# A minibinder interface with a YgiT-type zinc finger protein

The target was a YgiT-type zinc finger protein from Paenibacillus, possibly a single domain of it. Its binding site combined strands, loops and a helical stretch, and the binder was a 93-residue helical miniprotein.

Target sequence: MSVKACVMCGSTNLKKVDIDYPLESDSVKSLKIPATKCCHCGEEYINGREVKVIEQIVKTLNEQAVGA

Starting binder: NKLSKREVRRIIRRLRRKIIILIRALKKGLIHVYQVVFIVHKISRQINYLLRVVRDKRLRRALRRVRKLLEALQRLIRRLRKEAEAREAKQNN

Here is the predicted structure of the unmutated complex.
């Protein structure tokens, strides 16, 4: 469910962007994640689907790094 | 490039204001807990960066106070995530 108004400034002028979400992995430094950006103040929001995707990717990367 | 004390104070005030806004918005249900994850991540990284480069004792003390406020927000986020996950489990049963 996407943000409808920026909680920081109240603006409804929002756009879809890709952000670089940094990871704590040596093999993959960041992920390109869809987000909603406030055009007025620049704050960026991601939704639950993206958070769950990020967490799954991190889990998979950690399993590969430990693999034995 | 070295930040002036004035610039650092301005950043500290902005970070504190953002944290307070997020706490209030989460408590009022104006935003979902997942939607603030990236914002909190950025605030945490900014505080950690400033604590590495700022040497002024008064400014470092102010940064540590903002970090404690961020920790309170993070505890709220953990609680709200548990509640959200519990609701999802009930809906699937």
């Amino acid at each position: 469910m996407s943000v409808k108004a920026c909680v920081m400034c109240g603006s409804t002028n929002l756009k879809k962007v890709d952000i670089d979400y940094p990871l704590e992995s040596d093999s993959v430094k960041s992920l390109k994640i869809p987000a909603t950006k406030c055009c007025h103040c620049g704050e960026e929001y991601i939704n639950g689907r993206e958070v769950k995707v990020i967490e799954q990717i991190v889990k998979t990367l950690n399993e590969q790094a430990v693999g034995a | 490039n070295k930040l002036s004390k004035r610039e650092v104070r301005r950043i500290i005030r902005r970070l504190r204001r953002k944290i307070i806004i997020l706490i209030r918005a989460l408590k009022k249900g104006l935003i979902h807990v997942y939607q603030v994850v990236f914002i909190v991540h950025k605030i945490s990284r900014q505080i950690n960066y400033l604590l590495r480069v700022v040497r002024d004792k008064r400014l470092r003390r102010a940064l540590r106070r903002v970090r404690k406020l961020l920790e309170a927000l993070q505890r709220l986020i953990r609680r709200l995530r548990k509640e959200a996950e519990a609701r999802e489990a009930k809906q699937n049963n």

All structures and binding effects described here were computed, not measured. Each candidate was made from the best design so far, the incumbent, and compared with it. Substitutions always refer to the binder.

## Helices 1 and 2

The first candidate, L15->D, changed a helix 1 leucine with no steady target contact. With it, the binder was predicted to hold the target more firmly, and it became the incumbent. D15 made no steady contact either, but binder V37 reached target I46, and binder H41 gained hydrogen bonds to target Y21 and the P22 backbone. Any benefit was probably indirect.

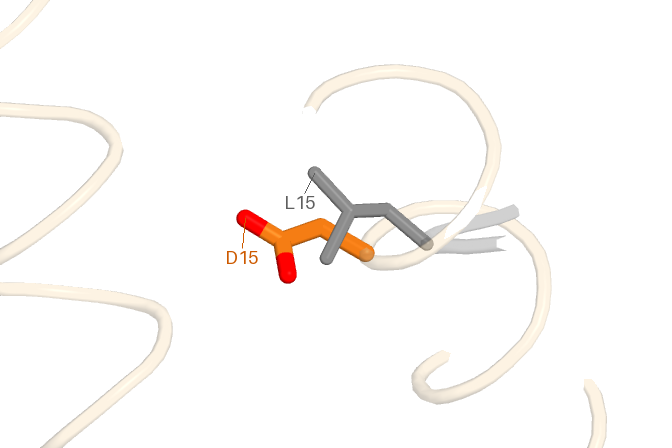
L15->D, with no target residue near enough to draw; close-ups show old side chains in gray, new ones in orange and target residues in blue. These views use one predicted model apiece and draw its polar contacts as dashes; the text follows the consensus of the predictions, so the two can differ.

F38->G removed a helix 2 ring that lay against target I19, Y21, E44 and I46. This rendered the binder less potent in the prediction. Glycine only grazed Y21 and I46, probably leaving a largely hydrophobic patch unfilled.

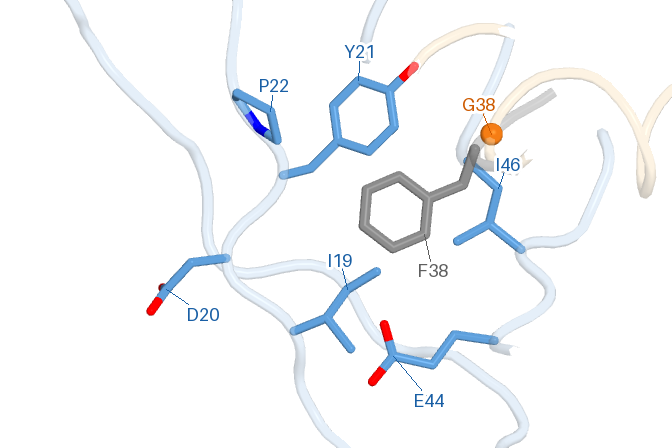
F38->G beside target I19, Y21, E44 and I46.

## The target's N-terminus and helical stretch

Q35->S + R81->Q altered two polar contacts. Q35, on helix 2, had touched target V3 and hydrogen-bonded to the M1 backbone, while R81, on helix 3, had formed a salt bridge with target E55. In predicted binding, this was a large step backward. S35 made only a backbone hydrogen bond to target I46, and Q81 had no steady contact. Either loss could have been responsible.

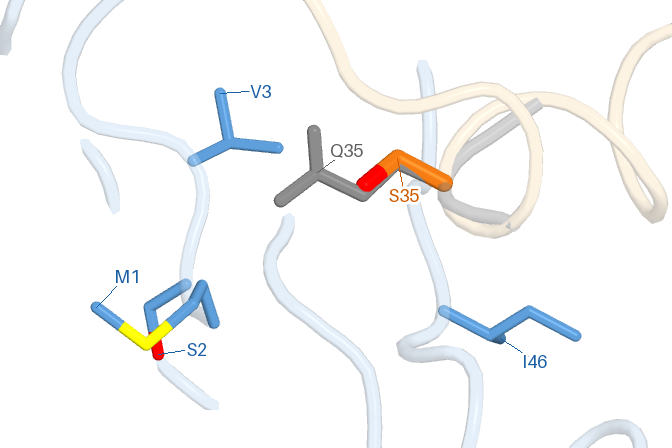
Q35->S among target M1, S2, V3 and I46.

Q35->M + I39->A replaced the same glutamine and a helix 2 isoleucine that touched target M8, E43 and Y45. Upon these substitutions, the complex was expected to form less readily. M35 contacted target V3, Y45, I46 and N47 but lacked the hydrogen bond, and A39 only brushed E43. The added contacts apparently did not offset the losses.

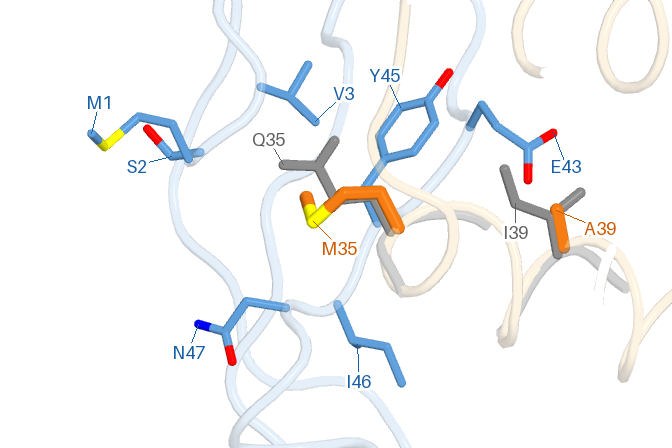
Q35->M + I39->A near target M1, V3, E43, Y45, I46 and N47.

Y34->I exchanged a helix 2 tyrosine resting on target G48 and V51. Owing to it, the modelled complex weakened greatly. Isoleucine kept both contacts, but others disappeared, including binder H41's bond to the target P22 backbone. A branched side chain may have seated the helix differently from a flat ring.

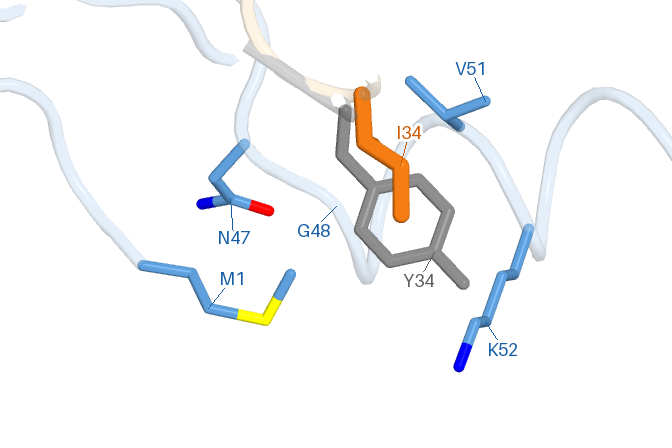
Y34->I beside target G48, V51 and K52.

## Around target V7, M8 and E55

L30->N + I39->F changed a loop leucine that grazed target V7, and the isoleucine against target M8, E43 and Y45. This candidate's predicted binding was judged far worse. N30 still grazed V7, F39 lost E43, and binder Q35 lost its hydrogen bond. The ring may have been too bulky, although its effect was not isolated.

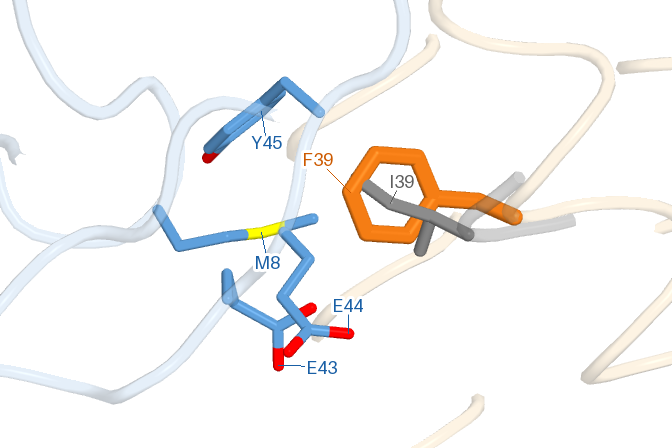
I39->F among target M8, E43, E44 and Y45.

I21->M + R81->Y replaced a helix 1 residue touching target V7 and M8, and the arginine paired with target E55. With both, the modelled binder held the target much less firmly. M21 kept only M8. Y81 contacted target V51 and E55, hydrogen-bonding to the latter, but could not supply a positive charge. Either substitution might have done the damage.

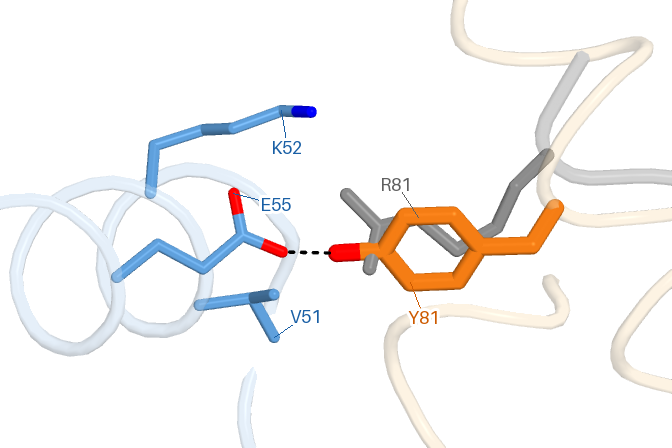
R81->Y beside target V51, K52 and E55.

L30->A + A84->V altered the leucine grazing target V7 and a helix 3 alanine with no steady contact. The pair rendered the binder more potent in the prediction and was carried forward. A30 still only grazed V7 and V84 gained no steady partner, so the contacts did not explain the gain.

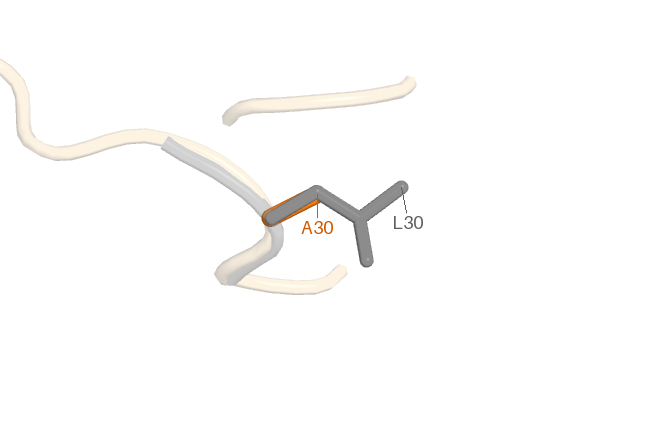
L30->A, with no target residue near enough to draw.

L22->K put a charge on helix 1 where leucine had rested against target M8. For predicted binding, it was a large step back from the incumbent. K22 formed a salt bridge with target E43 and a hydrogen bond to Y45. However, binder K42 lost its own bridge to E43, and binder I39 lost target M8 and Y45. The lysine seemed to compete for an existing partner while disrupting hydrophobic packing.

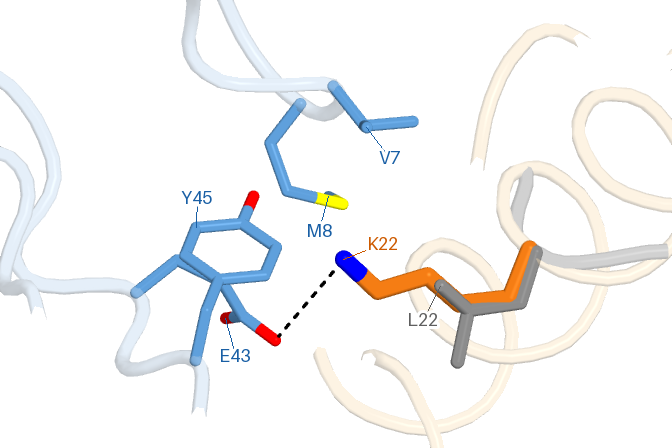
L22->K among target V7, M8, E43 and Y45.

## Along helix 2 and its neighbours

Y34->M replaced the tyrosine, which by then touched target K52 as well as G48 and V51. Upon this substitution, the complex was predicted to form far less readily. Methionine lost K52, and binder Q35, F38 and H41 each shed a contact, again suggesting that a ring helped position the helix.

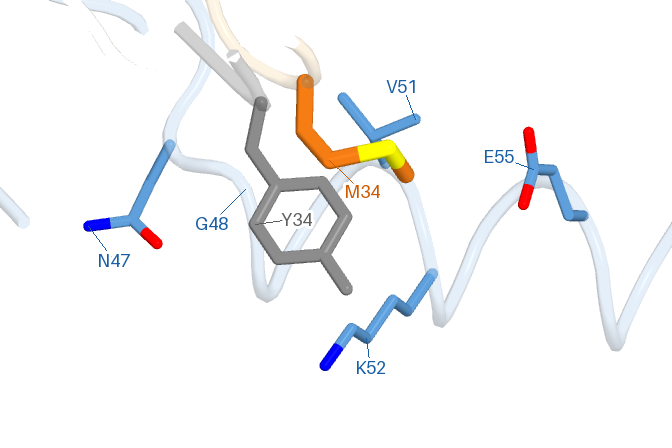
Y34->M beside target G48, V51 and K52.

K42->R changed a lysine that bridged target E43 and E44. Owing to this, the computed complex weakened. Arginine paired only with E44, so its broader charged group apparently fitted the two glutamates less well despite carrying the same charge.

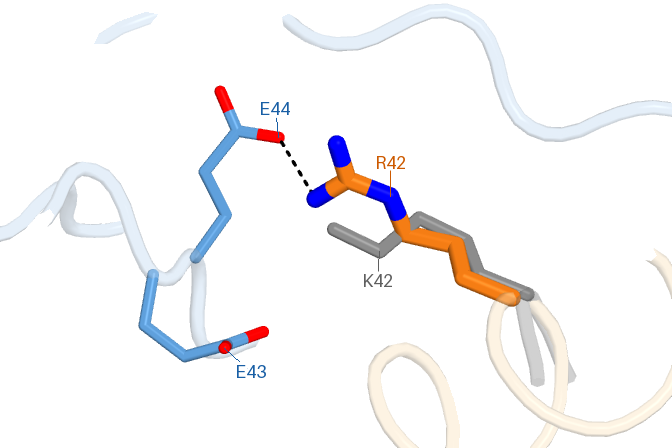
K42->R beside target E43 and E44.

H41->N replaced a ring that lay against target Y21 and P22 and hydrogen-bonded to the P22 backbone. Its predicted binding was judged far worse. Asparagine offered a hydrogen bond to Y21 but lost the packing, and binder R45 lost a salt bridge to target E24. Polarity alone seemed insufficient here.

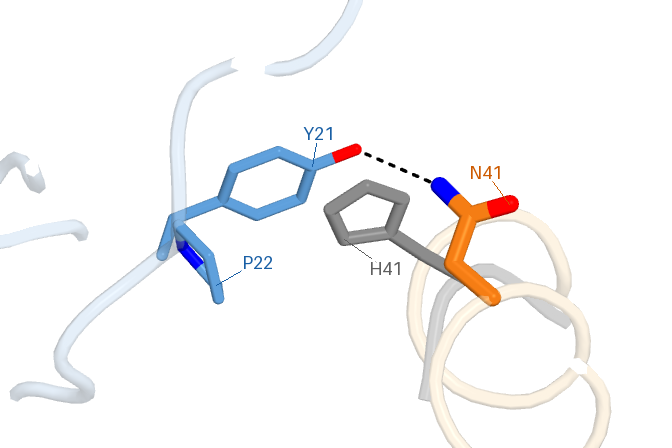
H41->N beside target Y21 and P22.

F38->M revisited the ring against target I19, Y21, E44 and I46. With methionine, the binder was expected to hold the target less firmly. The hydrophobic partners remained, but E44 was lost. Together with the glycine result, this suggested that the patch suited a broad aromatic surface.

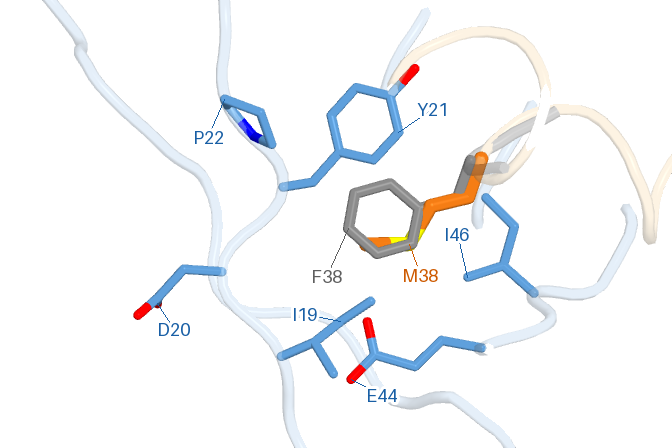
F38->M among target I19, Y21, E44 and I46.

I31->M + Y34->F changed a loop residue touching target V7 and Y45, and the tyrosine on target G48, V51 and K52. The pair rendered the modelled binder much less potent. M31 kept its partners, while F34 lost V51. The missing hydroxyl may have mattered, but so may the more flexible methionine.

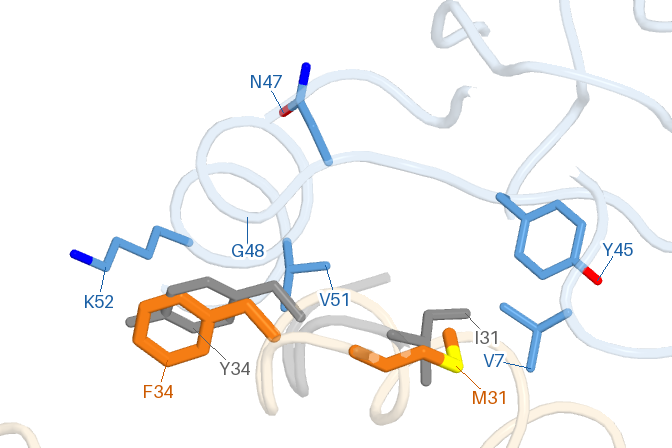
I31->M + Y34->F near target V7, Y45, G48, V51 and K52.

Y34->H + E88->D altered that tyrosine and a helix 3 glutamate paired with target K52. In predicted binding, this was neither a clear gain nor a clear loss, and the incumbent stayed. H34 kept target G48 and V51, but neither new residue held K52. Unless the two effects cancelled, a polar ring could stand in at position 34 and the salt bridge was dispensable.

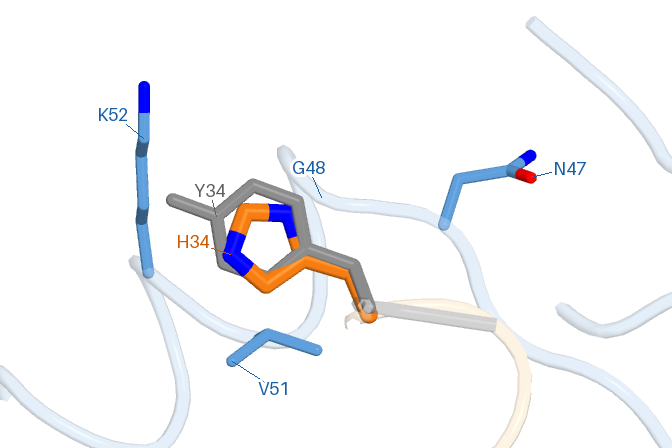
Y34->H beside target G48, V51 and K52.

V37->H enlarged a helix 2 residue that touched only target V51. Upon this substitution, the complex was predicted to form more readily, and the candidate became the incumbent. Histidine kept V51, reached target I46 and Y21, and hydrogen-bonded to Y21. It probably helped by linking the target's helical and strand surfaces.

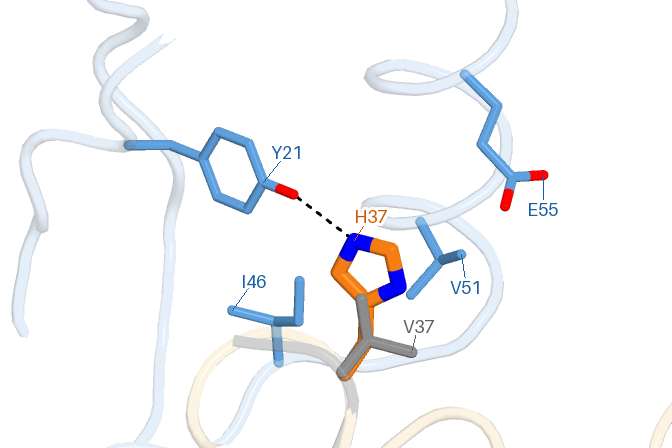
V37->H among target Y21, I46 and V51.

## Helix 1 at target M8

L22->F enlarged the leucine against target M8. Owing to it, the modelled complex weakened. The ring touched target V7, M8 and Y45, but binder A25 lost V7 and binder I39 lost M8. Like lysine, it seemed to gain contacts at its neighbours' expense.

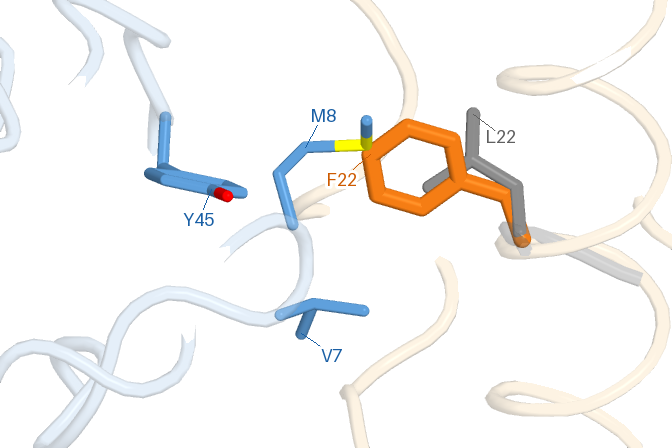
L22->F among target V7, M8 and Y45.

## The whole interface

The best design carried L15->D + L30->A + V37->H + A84->V. It was predicted to bind far better than the starting design, with a confidently modelled interface.

Final binder: NKLSKREVRRIIRRDRRKIIILIRALKKGAIHVYQVHFIVHKISRQINYLLRVVRDKRLRRALRRVRKLLEALQRLIRRLRKEVEAREAKQNN

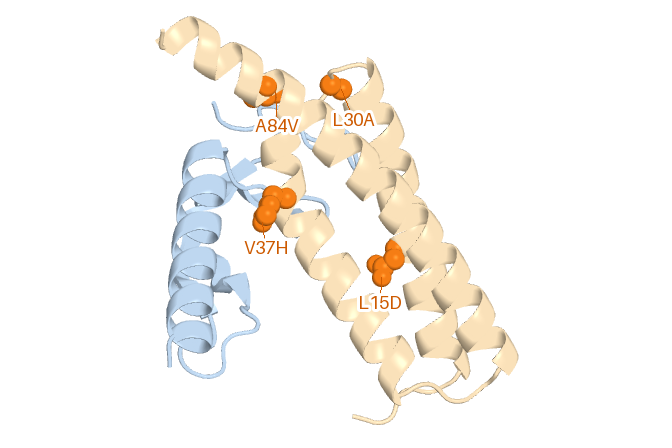
The final complex, with the target pale blue, the binder pale orange and side chains differing from the start as orange spheres.

The predictions favored an interface centred on binder helix 2. This meant phenylalanine at 38 against target I19, Y21 and I46, histidines at 37 and 41 for packing and hydrogen bonding around target Y21 and P22, and lysine at 42 between target E43 and E44. Position 34 suited tyrosine, or possibly histidine, over target G48 and V51.

Around target V7, M8 and Y45, the models favored aliphatic side chains: leucine at 22 and, less certainly, isoleucines at 21, 31 and 39. Binder Q35 and R81 also looked worth keeping, although they were changed only in pairs. The predictions argued against aliphatic replacements at 34, shrinking the rings at 38 or 41, and adding charge or bulk at 22, where new contacts displaced existing ones.